Mutating an antibody Fv against Ras guanine nucleotide exchange factor C

The target was the N-terminal Ras-GEF domain of Ras guanine nucleotide exchange factor C from Dictyostelium discoideum.

Target sequence: GNPQIMGGSLPQLVDKLTHHNISDPNFRDVFLLTFRAFTTPCNLFDLLVETFQRQKHLKNGRVVNVITSWVVHHFYDFEKDKLSDFTQDPNHNPQLLSEKLEQFIYSEDHQSVSQIKLQYF

Starting Fv, numbered sequentially along each chain: VH: EVQLVQSGAEVKKPGSSVKVSCKASGGTFSNYVISWVRQAPGQGLEWMGVIVPLFEAINYAQKFQGRVTITADESTSTAYMELSSLRSEDTAVYYCARVALSPRSEYLDYWGQGTLVTVSS VL: NFMLTQPHSVSESPGKTVTISCTRSSGSIRKDYVQWYQQRPGSAPTTVIYEDSKRPSGVPDRFSGSIDSSSNSASLTISGLKTEDEADYYCQSYDSSIPGDVFGGGTKLTVL

The two are predicted to dock like this:
């Protein structure tokens, strides 16, 4: 059968999303709309950060573009607005995700993450 | 309008496999998310798995892990569900359904007509 | 993982109002949107409510959905009952821990 993306193949998909032939913004847009069907926001974010670090020497903005689009078009994943029931669920944890994003923003030089900072704050 | 047309009814023996097709029309298949749901006679709806065809990203319900294979062919706009090692309790109507793509909404907005699979000796 | 529990059957007279409940076993009912599907005998399900309370185009406004955090449940309410409303009704949510869909057991509505 066709490959299943369950943990092991997700990094390959993220590499494709952030590397070559990114002339198709539809690929990124559909990915950000659909990823919750096969992974979680926190898992995806961790992988994006790992991919950013691995690609840092290339000085391309592809991971940052993905995160920026995520913040701009799917902000509901980052909304910290309450409810004790949500803060304890590792799969739906906007508090944790927003903390991860802020940690990433503050750990990187301003120019590398300026677009994310503009859209998030 | 979006339409999902499934393959015809099948009669199978225990231990064999069945592969049900689900052909989509009336939309852009590369943006689809397709869920598979079954319903045994006189019983409720049971989720089997979901595929995002553009990425070949698949999740299976735990109950069916190891026995179900979900695939898609973008060139024919068709999703497939194959269930192996059939038993009499697998007798059911099998549905494909499109998952609606909107912010934070994952509901099944268009359903196929259903495919009856009868497993009998 | 959570379950959604519905009554097995409900009945009511034409013109009256019926409410079908859908109780979530763990985690808040508000965490994941609730959908409602109608299934007439011999037919595939169709959506009557999505995102807790929204109606798809073509679904009459006598169908309504609501959420009750105190009982950790969702409700489908059908007012002005018609004989054509006689069907099975299923609630559904998304469970991100799977991830995947969870359906309630279904409720047979009889219009007498």
């Amino acid at each position: 059968g066709n490959p299943q993306i369950m943990g092991g193949s997700l990094p390959q998909l993220v590499d494709k999303l952030t590397h070559h032939n990114i002339s198709d913004p539809n690929f990124r847009d559909v990915f950000l709309l659909t990823f919750r069907a096969f992974t979680t926001p926190c898992n995806l974010f961790d992988l994006l950060v790992e991919t950013f670090q691995r690609q840092k020497h290339l000085k391309n903005g592809r991971v940052v573009n993905v995160i920026t689009s995520w913040v701009v078009h799917h902000f509901y994943d980052f909304e910290k607005d309450k409810l004790s029931d949500f803060t304890q669920d590792p799969n739906h944890n906007p508090q944790l995700l927003s903390e991860k994003l802020e940690q990433f923003i503050y750990s990187e030089d301003h120019q590398s993450v300026s677009q994310i900072k503009l859209q998030y704050f | 309008e979006v339409q999902l047309v499934q393959s015809g009814a099948e009669v199978k023996k225990p231990g064999s496999s069945v592969k049900v097709s689900c052909k989509a029309s009336g939309g852009t298949f590369s943006n689809y998310v397709i869920s598979w749901v079954r319903q045994a006679p006189g019983q409720g709806l049971e989720w089997m798995g979901v595929i995002v065809p553009l990425f070949e990203a698949i999740n299976y319900a735990q109950k069916f892990q190891g026995r179900v294979t979900i695939t898609a062919d973008e060139s024919t706009s068709t999703a497939y569900m194959e269930l192996s090692s059939l038993r009499s309790e697998d007798t059911a109507v099998y549905y494909c359904a499109r998952v609606a793509l909107s912010p934070r909404s994952e509901y099944l907005d268009y359903w196929g007509q259903g495919t009856l699979v009868t497993v009998s000796s | 993982n959570f379950m959604l529990t519905q009554p097995h059957s409900v009945s009511e007279s034409p013109g009256k109002t019926v409410t079908i409940s859908c109780t979530r076993s763990s985690g808040s009912i508000r965490k994941d949107y609730v959908q409602w599907y109608q299934q007439r005998p011999g037919s595939a399900p169709t959506t009557v409510i999505y995102e807790d309370s929204k109606r798809p185009s073509g679904v009459p406004d006598r169908f309504s959905g609501s959420i009750d955090s105190s009982s950790n449940s969702a409700s489908l309410t059908i007012s002005g009952l018609k004989t054509e409303d006689e069907a099975d009704y299923y609630c559904q949510s998304y469970d991100s821990s799977i991830p995947g869909d969870v359906f309630g057991g279904g409720t047979k509505l009889t219009v007498l």

All structures and binding effects were computed, not measured.

Entry note: the heavy L101→W + light P99→D mutant was predicted to bind far less tightly than the starting design. Heavy L101 had rested on target L33, and light P99 on target F38. The mutant could not be placed reliably, so crowding by tryptophan and a charge beside F38 were only possible explanations. Neither mutation was kept.

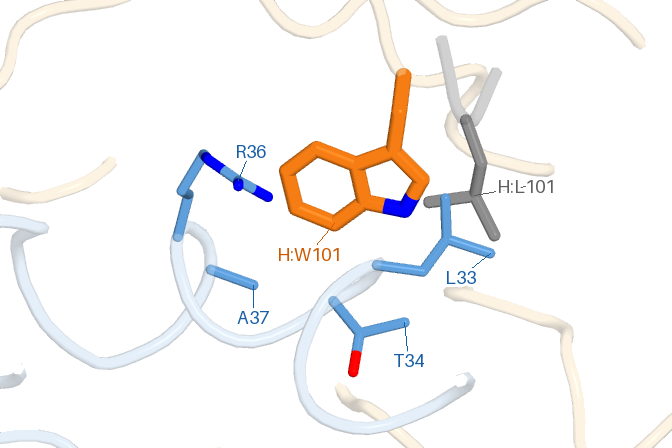
Heavy L101→W near target L33, T34, R36 and A37, with the old binder laid onto the new pose (old side chain gray, new orange, target residues blue). Each close-up shows one of several predicted models, with close polar atoms joined by dashes; the text follows the consensus of the predictions, so the two can differ.

If tested, heavy A57→Y was expected to come out far behind the starting design. The alanine had fitted against target I5 and F38, whereas tyrosine gave no dependable binding arrangement, perhaps for lack of room for its ring. Alanine stayed.

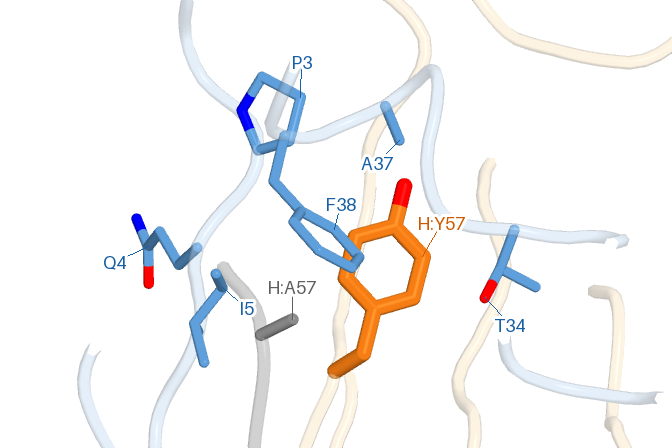
Heavy A57→Y with target I5, T34, A37 and F38.

Heavy E106→R was predicted to be slightly favorable for binding. The CDR-H3 glutamate had grazed target R36 and A37, and arginine grazed only R36, which did not explain the gain. Elsewhere, heavy F55 picked up target M6. This mutant became the best design so far.

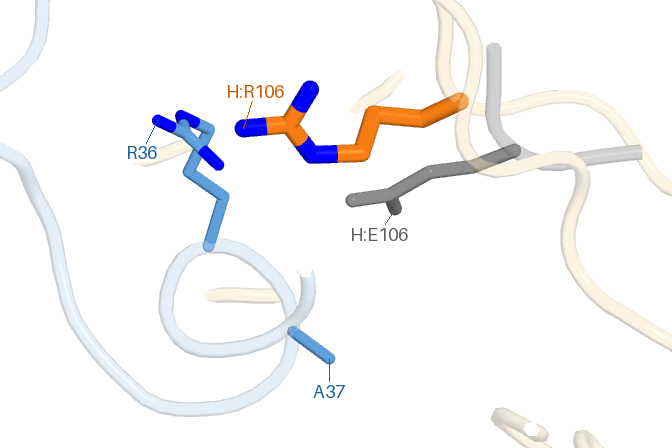
Heavy E106→R beside target R36 and A37.

Predicted effect on affinity, heavy E56→G + heavy R106→Q + light S97→D + light G100→T: beneficial. Heavy G56 gave up packing against target M6 but kept their backbone hydrogen bond. Heavy Q106 brushed target R36 and A37, light D97 brushed target T40 instead of N91, and light 100 still made no lasting contact. The Fv shifted: heavy F55 lost target M6 and F38, heavy V50 reached target A37, and heavy N59 met target F38 and hydrogen-bonded to the A37 backbone. No single mutation could be credited, and all four were carried forward.

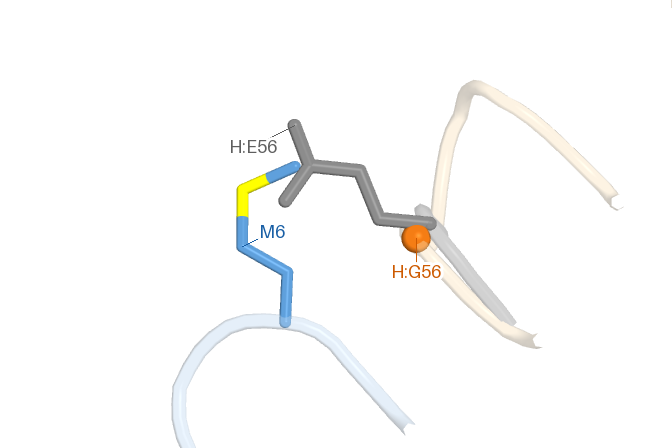
Heavy E56→G beside target M6.

Assessed heavy F55→L + heavy L101→M; in the prediction, the binder outperformed the best design so far. Heavy L55 held target F27, V30 and F31 while trading L13 for F38. At heavy 101, methionine kept target T34 and released L33. Both positions remained hydrophobic, suggesting a better match of shape, and both mutations were kept.

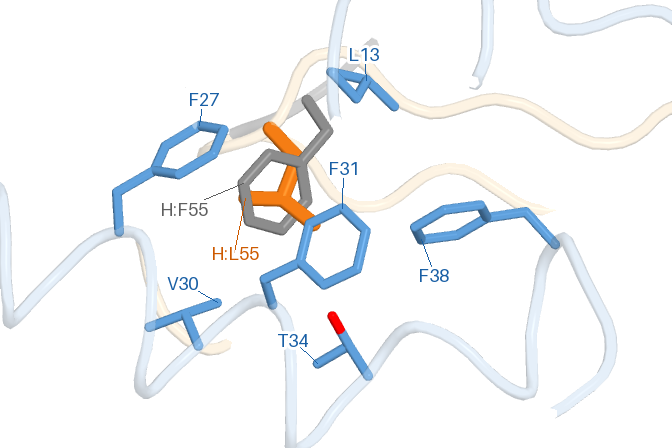
Heavy F55→L among target L13, F27, V30, F31 and F38.

The model suggested that heavy L55→F + heavy G56→E + heavy I58→V + light Y94→H left affinity about where it was. Heavy F55 exchanged target F38 for L13, heavy E56 engaged target M6 by packing and a backbone hydrogen bond, and heavy V58 did likewise with target Q4. Light H94 kept the hydrogen bond to target R36 without the packing. The added contacts brought no net gain, and the mutant was set aside.

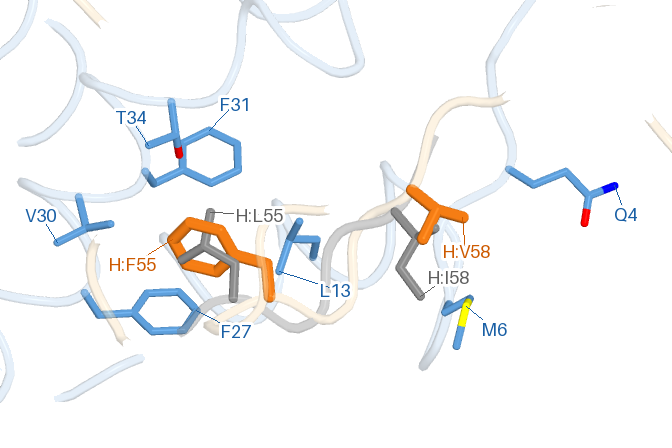
Heavy L55→F + heavy I58→V with target Q4, M6, L13, F27 and F31.

Entry note: the heavy V33→Y + heavy V52→G + heavy L55→V + light R30→I mutant was predicted to bind far less tightly than the best design so far. The three original heavy residues had together covered target F27, V30, F31, T34 and F38, and light R30 had touched target F86. No trustworthy complex emerged. Shrinking heavy 52 and 55 may have hollowed out the hydrophobic center, though neither change was isolated. All four were dropped.

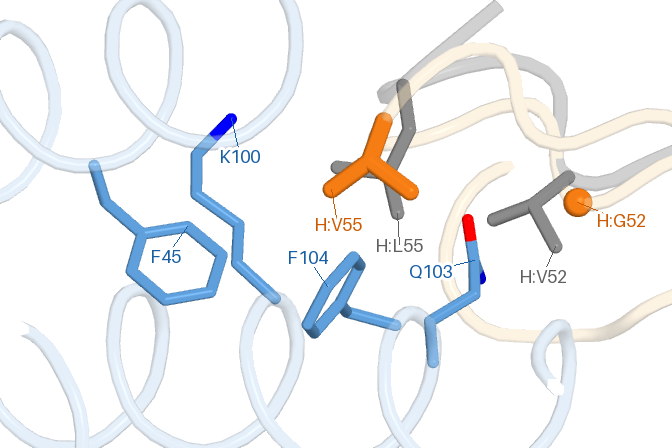
Heavy L55→V + heavy V52→G with target F45, K100, Q103 and F104, the old binder laid onto the new pose.

If tested, heavy Q106→R + light T100→G was expected to fall far behind the best design so far. Arginine still lay against target R36 and added a hydrogen bond to its backbone, while light 100 stayed out of steady contact. However, the Fv moved, separating heavy V50 and N59 from target A37 and F38. Arginine had helped slightly in place of glutamate, so simple charge repulsion was a poor explanation. The pair was rejected.

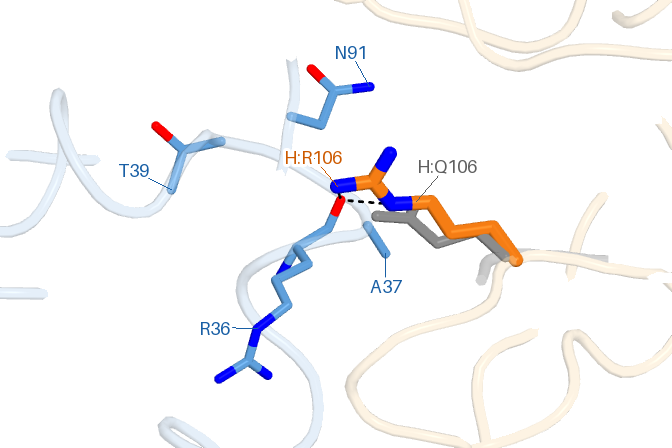
Heavy Q106→R with target R36, A37, T39 and N91, the old binder laid onto the new pose.

Heavy A57→V + light P99→Q was computed to be unfavorable for binding. Both positions kept their partners, with valine adding target I5 and glutamine adding target A37. Yet the Fv was displaced, possibly by the extra bulk: heavy V50 lost target A37, heavy N59 lost its hydrogen bond there, and heavy L55 lost target V30. Neither mutation was retained.

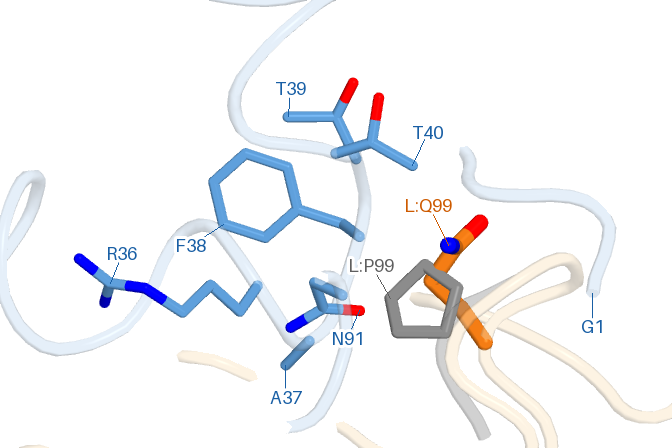
Light P99→Q beside target A37, F38 and T39.

Predicted effect on affinity, heavy S30→W + heavy V52→Y + heavy A57→F + light I98→F: detrimental. Heavy W30 and light F98 found no stable partner. Heavy Y52 stayed on target T34 and F38, and heavy F57 reached target I5 as well as F38. The rings may have propped the interface open, since the Fv shifted and heavy V33, V50 and L55 lost target T34, A37 and V30, respectively. The mutant was discarded.

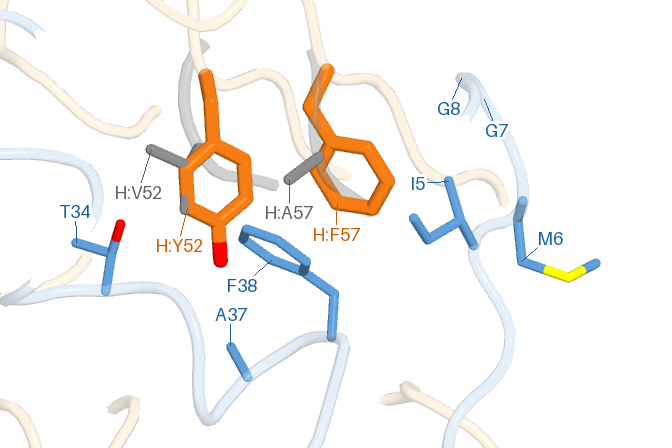
Heavy A57→F + heavy V52→Y with target I5, T34, A37 and F38.

Assessed heavy A57→V alone; the modelled binder greatly underperformed the best design so far. Valine touched target I5 and L13 in addition to F38, but the Fv moved, heavy V52 came off F38, and heavy N59 again lost its bond to target A37. Even two extra methyl groups appeared too much for this site, so alanine remained.

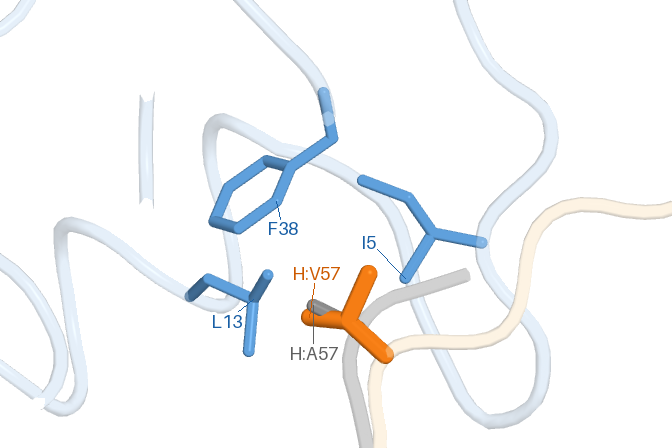
Heavy A57→V among target I5, L13 and F38.

The model suggested that heavy L55→F left affinity slightly lower than before. The ring reached target L13 at the expense of F38. Heavy M101 gained contacts, but heavy V50 and Q106 lost target A37 and R36, respectively. This isolated a small preference for leucine, perhaps for its fit against target F38, and leucine stayed.

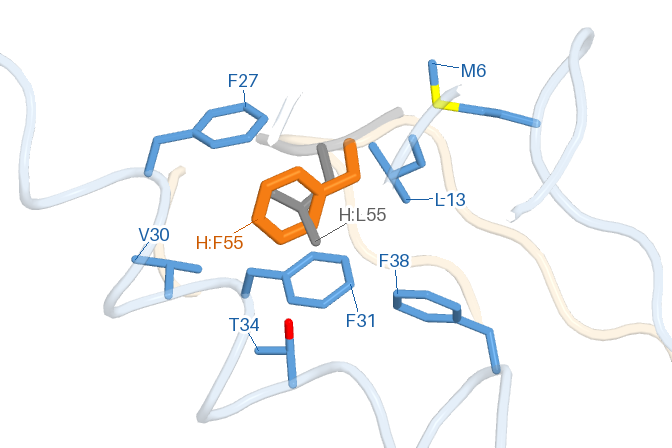
Heavy L55→F among target L13, F27, V30, F31 and F38.

Entry note: the heavy V33→T + light Y94→I mutant was predicted to bind about as tightly as the best design so far. Threonine only skimmed target T34, where valine had packed. Isoleucine, lacking a polar side chain, lost the hydrogen bond to target R36. Either these contacts were dispensable or new ones compensated, such as heavy N59 bonding to target Q4. Neither mutation was adopted.

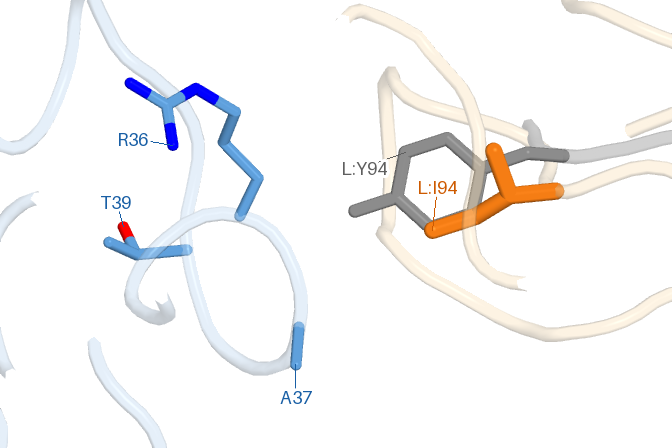
Light Y94→I beside target R36, A37 and T39.

If tested, heavy G56→E was expected to come out level with the best design so far. Glycine had made glancing contact with target I5 and G7, while glutamate leaned on target M6. Gains and losses elsewhere may have cancelled, and the position seemed to tolerate either residue. Glycine was kept.

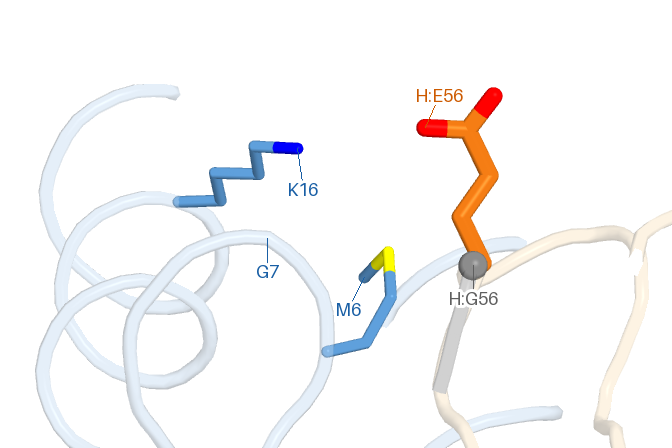
Heavy G56→E near target M6, G7 and K16.

Heavy V52→W was predicted to be strongly unfavorable for binding. Tryptophan retained target T34 and F38 and added A37, but the Fv shifted, and heavy V33, V50 and A57 lost their contacts with that same patch. The large indole probably acted as a wedge. Valine stayed.

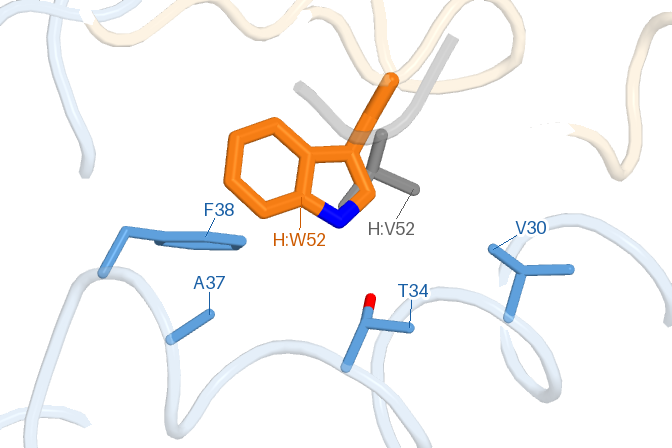
Heavy V52→W with target V30, T34, A37 and F38.

Computed effect on affinity, heavy V52→T + heavy L55→F + heavy I58→N + heavy M101→A: detrimental. Heavy T52 and A101 both lost target T34, heavy F55 swapped target F38 for L13, and heavy N58 replaced packing against target M6 with a hydrogen bond to Q4. As the Fv moved, heavy N59 and light P99 also left target F38. Thinner hydrophobic coverage was a plausible cause, and the set was dropped.

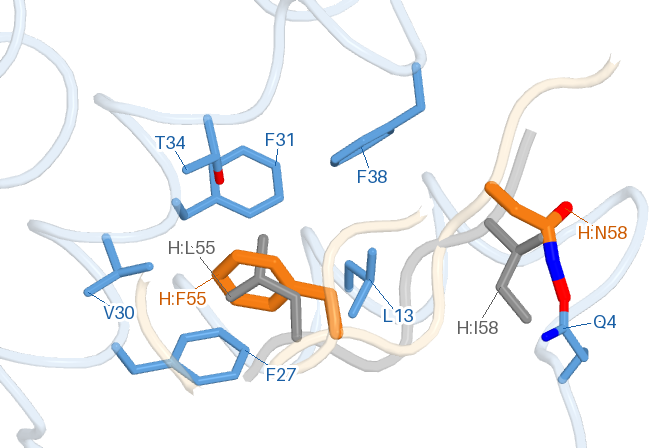
Heavy L55→F + heavy I58→N with target Q4, L13, F27, F31 and F38.

Assessed light Y94→H; the binder was predicted to slightly outperform the best design so far. Histidine preserved the hydrogen bond to the backbone of target R36 without tyrosine's packing, and heavy M101 gained target L33. The smaller polar ring may have let the neighboring loop settle more closely. The mutation was carried forward.

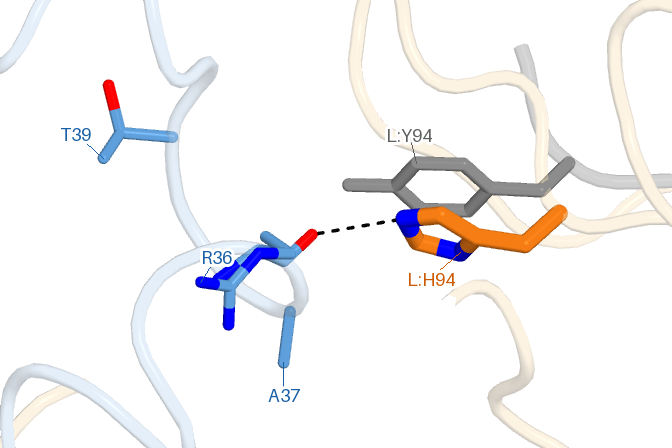
Light Y94→H beside target R36, A37 and T39.

The model suggested that heavy L55→F + heavy G56→E + heavy Q106→R + light H94→Y left affinity lower than before. Heavy F55 and E56 both packed against target M6 and formed backbone hydrogen bonds with it, while heavy R106 and light Y94 bonded to the backbone of target R36. However, the Fv shifted, and heavy 55 and N59 lost target F38, which may have outweighed the extra bonds. The mutant was not kept.

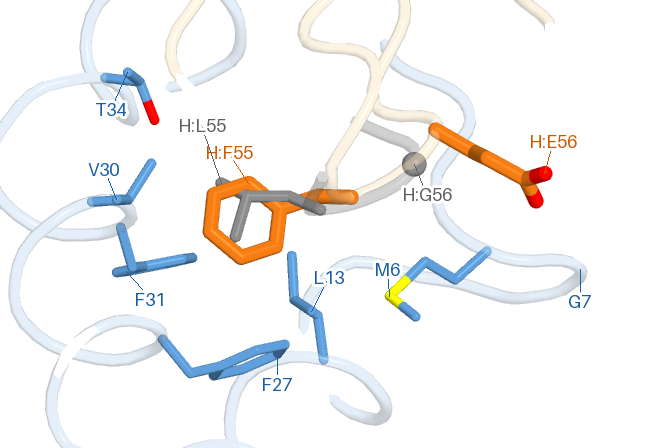
Heavy L55→F + heavy G56→E with target M6, G7, L13, F27 and F31.

The best design overall carried heavy F55→L + E56→G + L101→M + E106→Q and light Y94→H + S97→D + G100→T. Its interface was modelled with confidence, and it was predicted to bind far better than the starting design.

Final sequence: VH: EVQLVQSGAEVKKPGSSVKVSCKASGGTFSNYVISWVRQAPGQGLEWMGVIVPLLGAINYAQKFQGRVTITADESTSTAYMELSSLRSEDTAVYYCARVAMSPRSQYLDYWGQGTLVTVSS VL: NFMLTQPHSVSESPGKTVTISCTRSSGSIRKDYVQWYQQRPGSAPTTVIYEDSKRPSGVPDRFSGSIDSSSNSASLTISGLKTEDEADYYCQSHDSDIPTDVFGGGTKLTVL

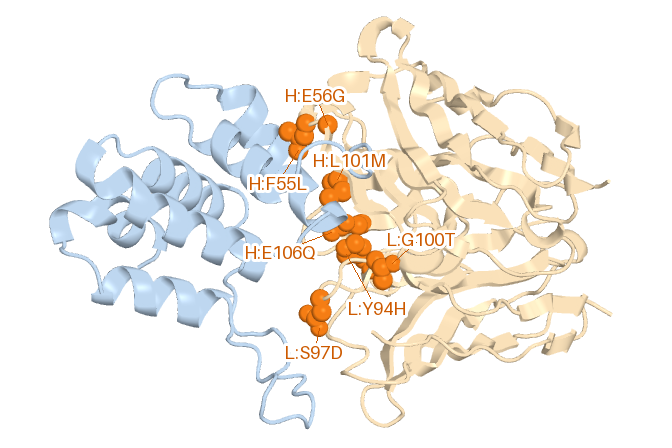
The final complex, with the target pale blue, the binder pale orange and side chains that differ from the start as orange spheres.

The predictions favored compact hydrophobic side chains from CDR-H2 over the helical patch of target F27, V30, F31, T34 and F38: valine at heavy 52, alanine at heavy 57, and leucine slightly ahead of phenylalanine at heavy 55. Heavy L54, I58 and M101 and light P99 extended that packing, though their separate contributions were not isolated. Around this center, the favored design used polar side chains, with heavy N59 and light H94 bonding to the backbone of target A37 and R36, heavy Q106 lying against R36, and heavy R104 forming a salt bridge with target E79. Heavy 56 accepted glycine or glutamate. The changes to avoid were added bulk at heavy 52 or 57, trimming several central hydrophobic residues together, and gaining peripheral contacts at the cost of the hold on target A37 and F38.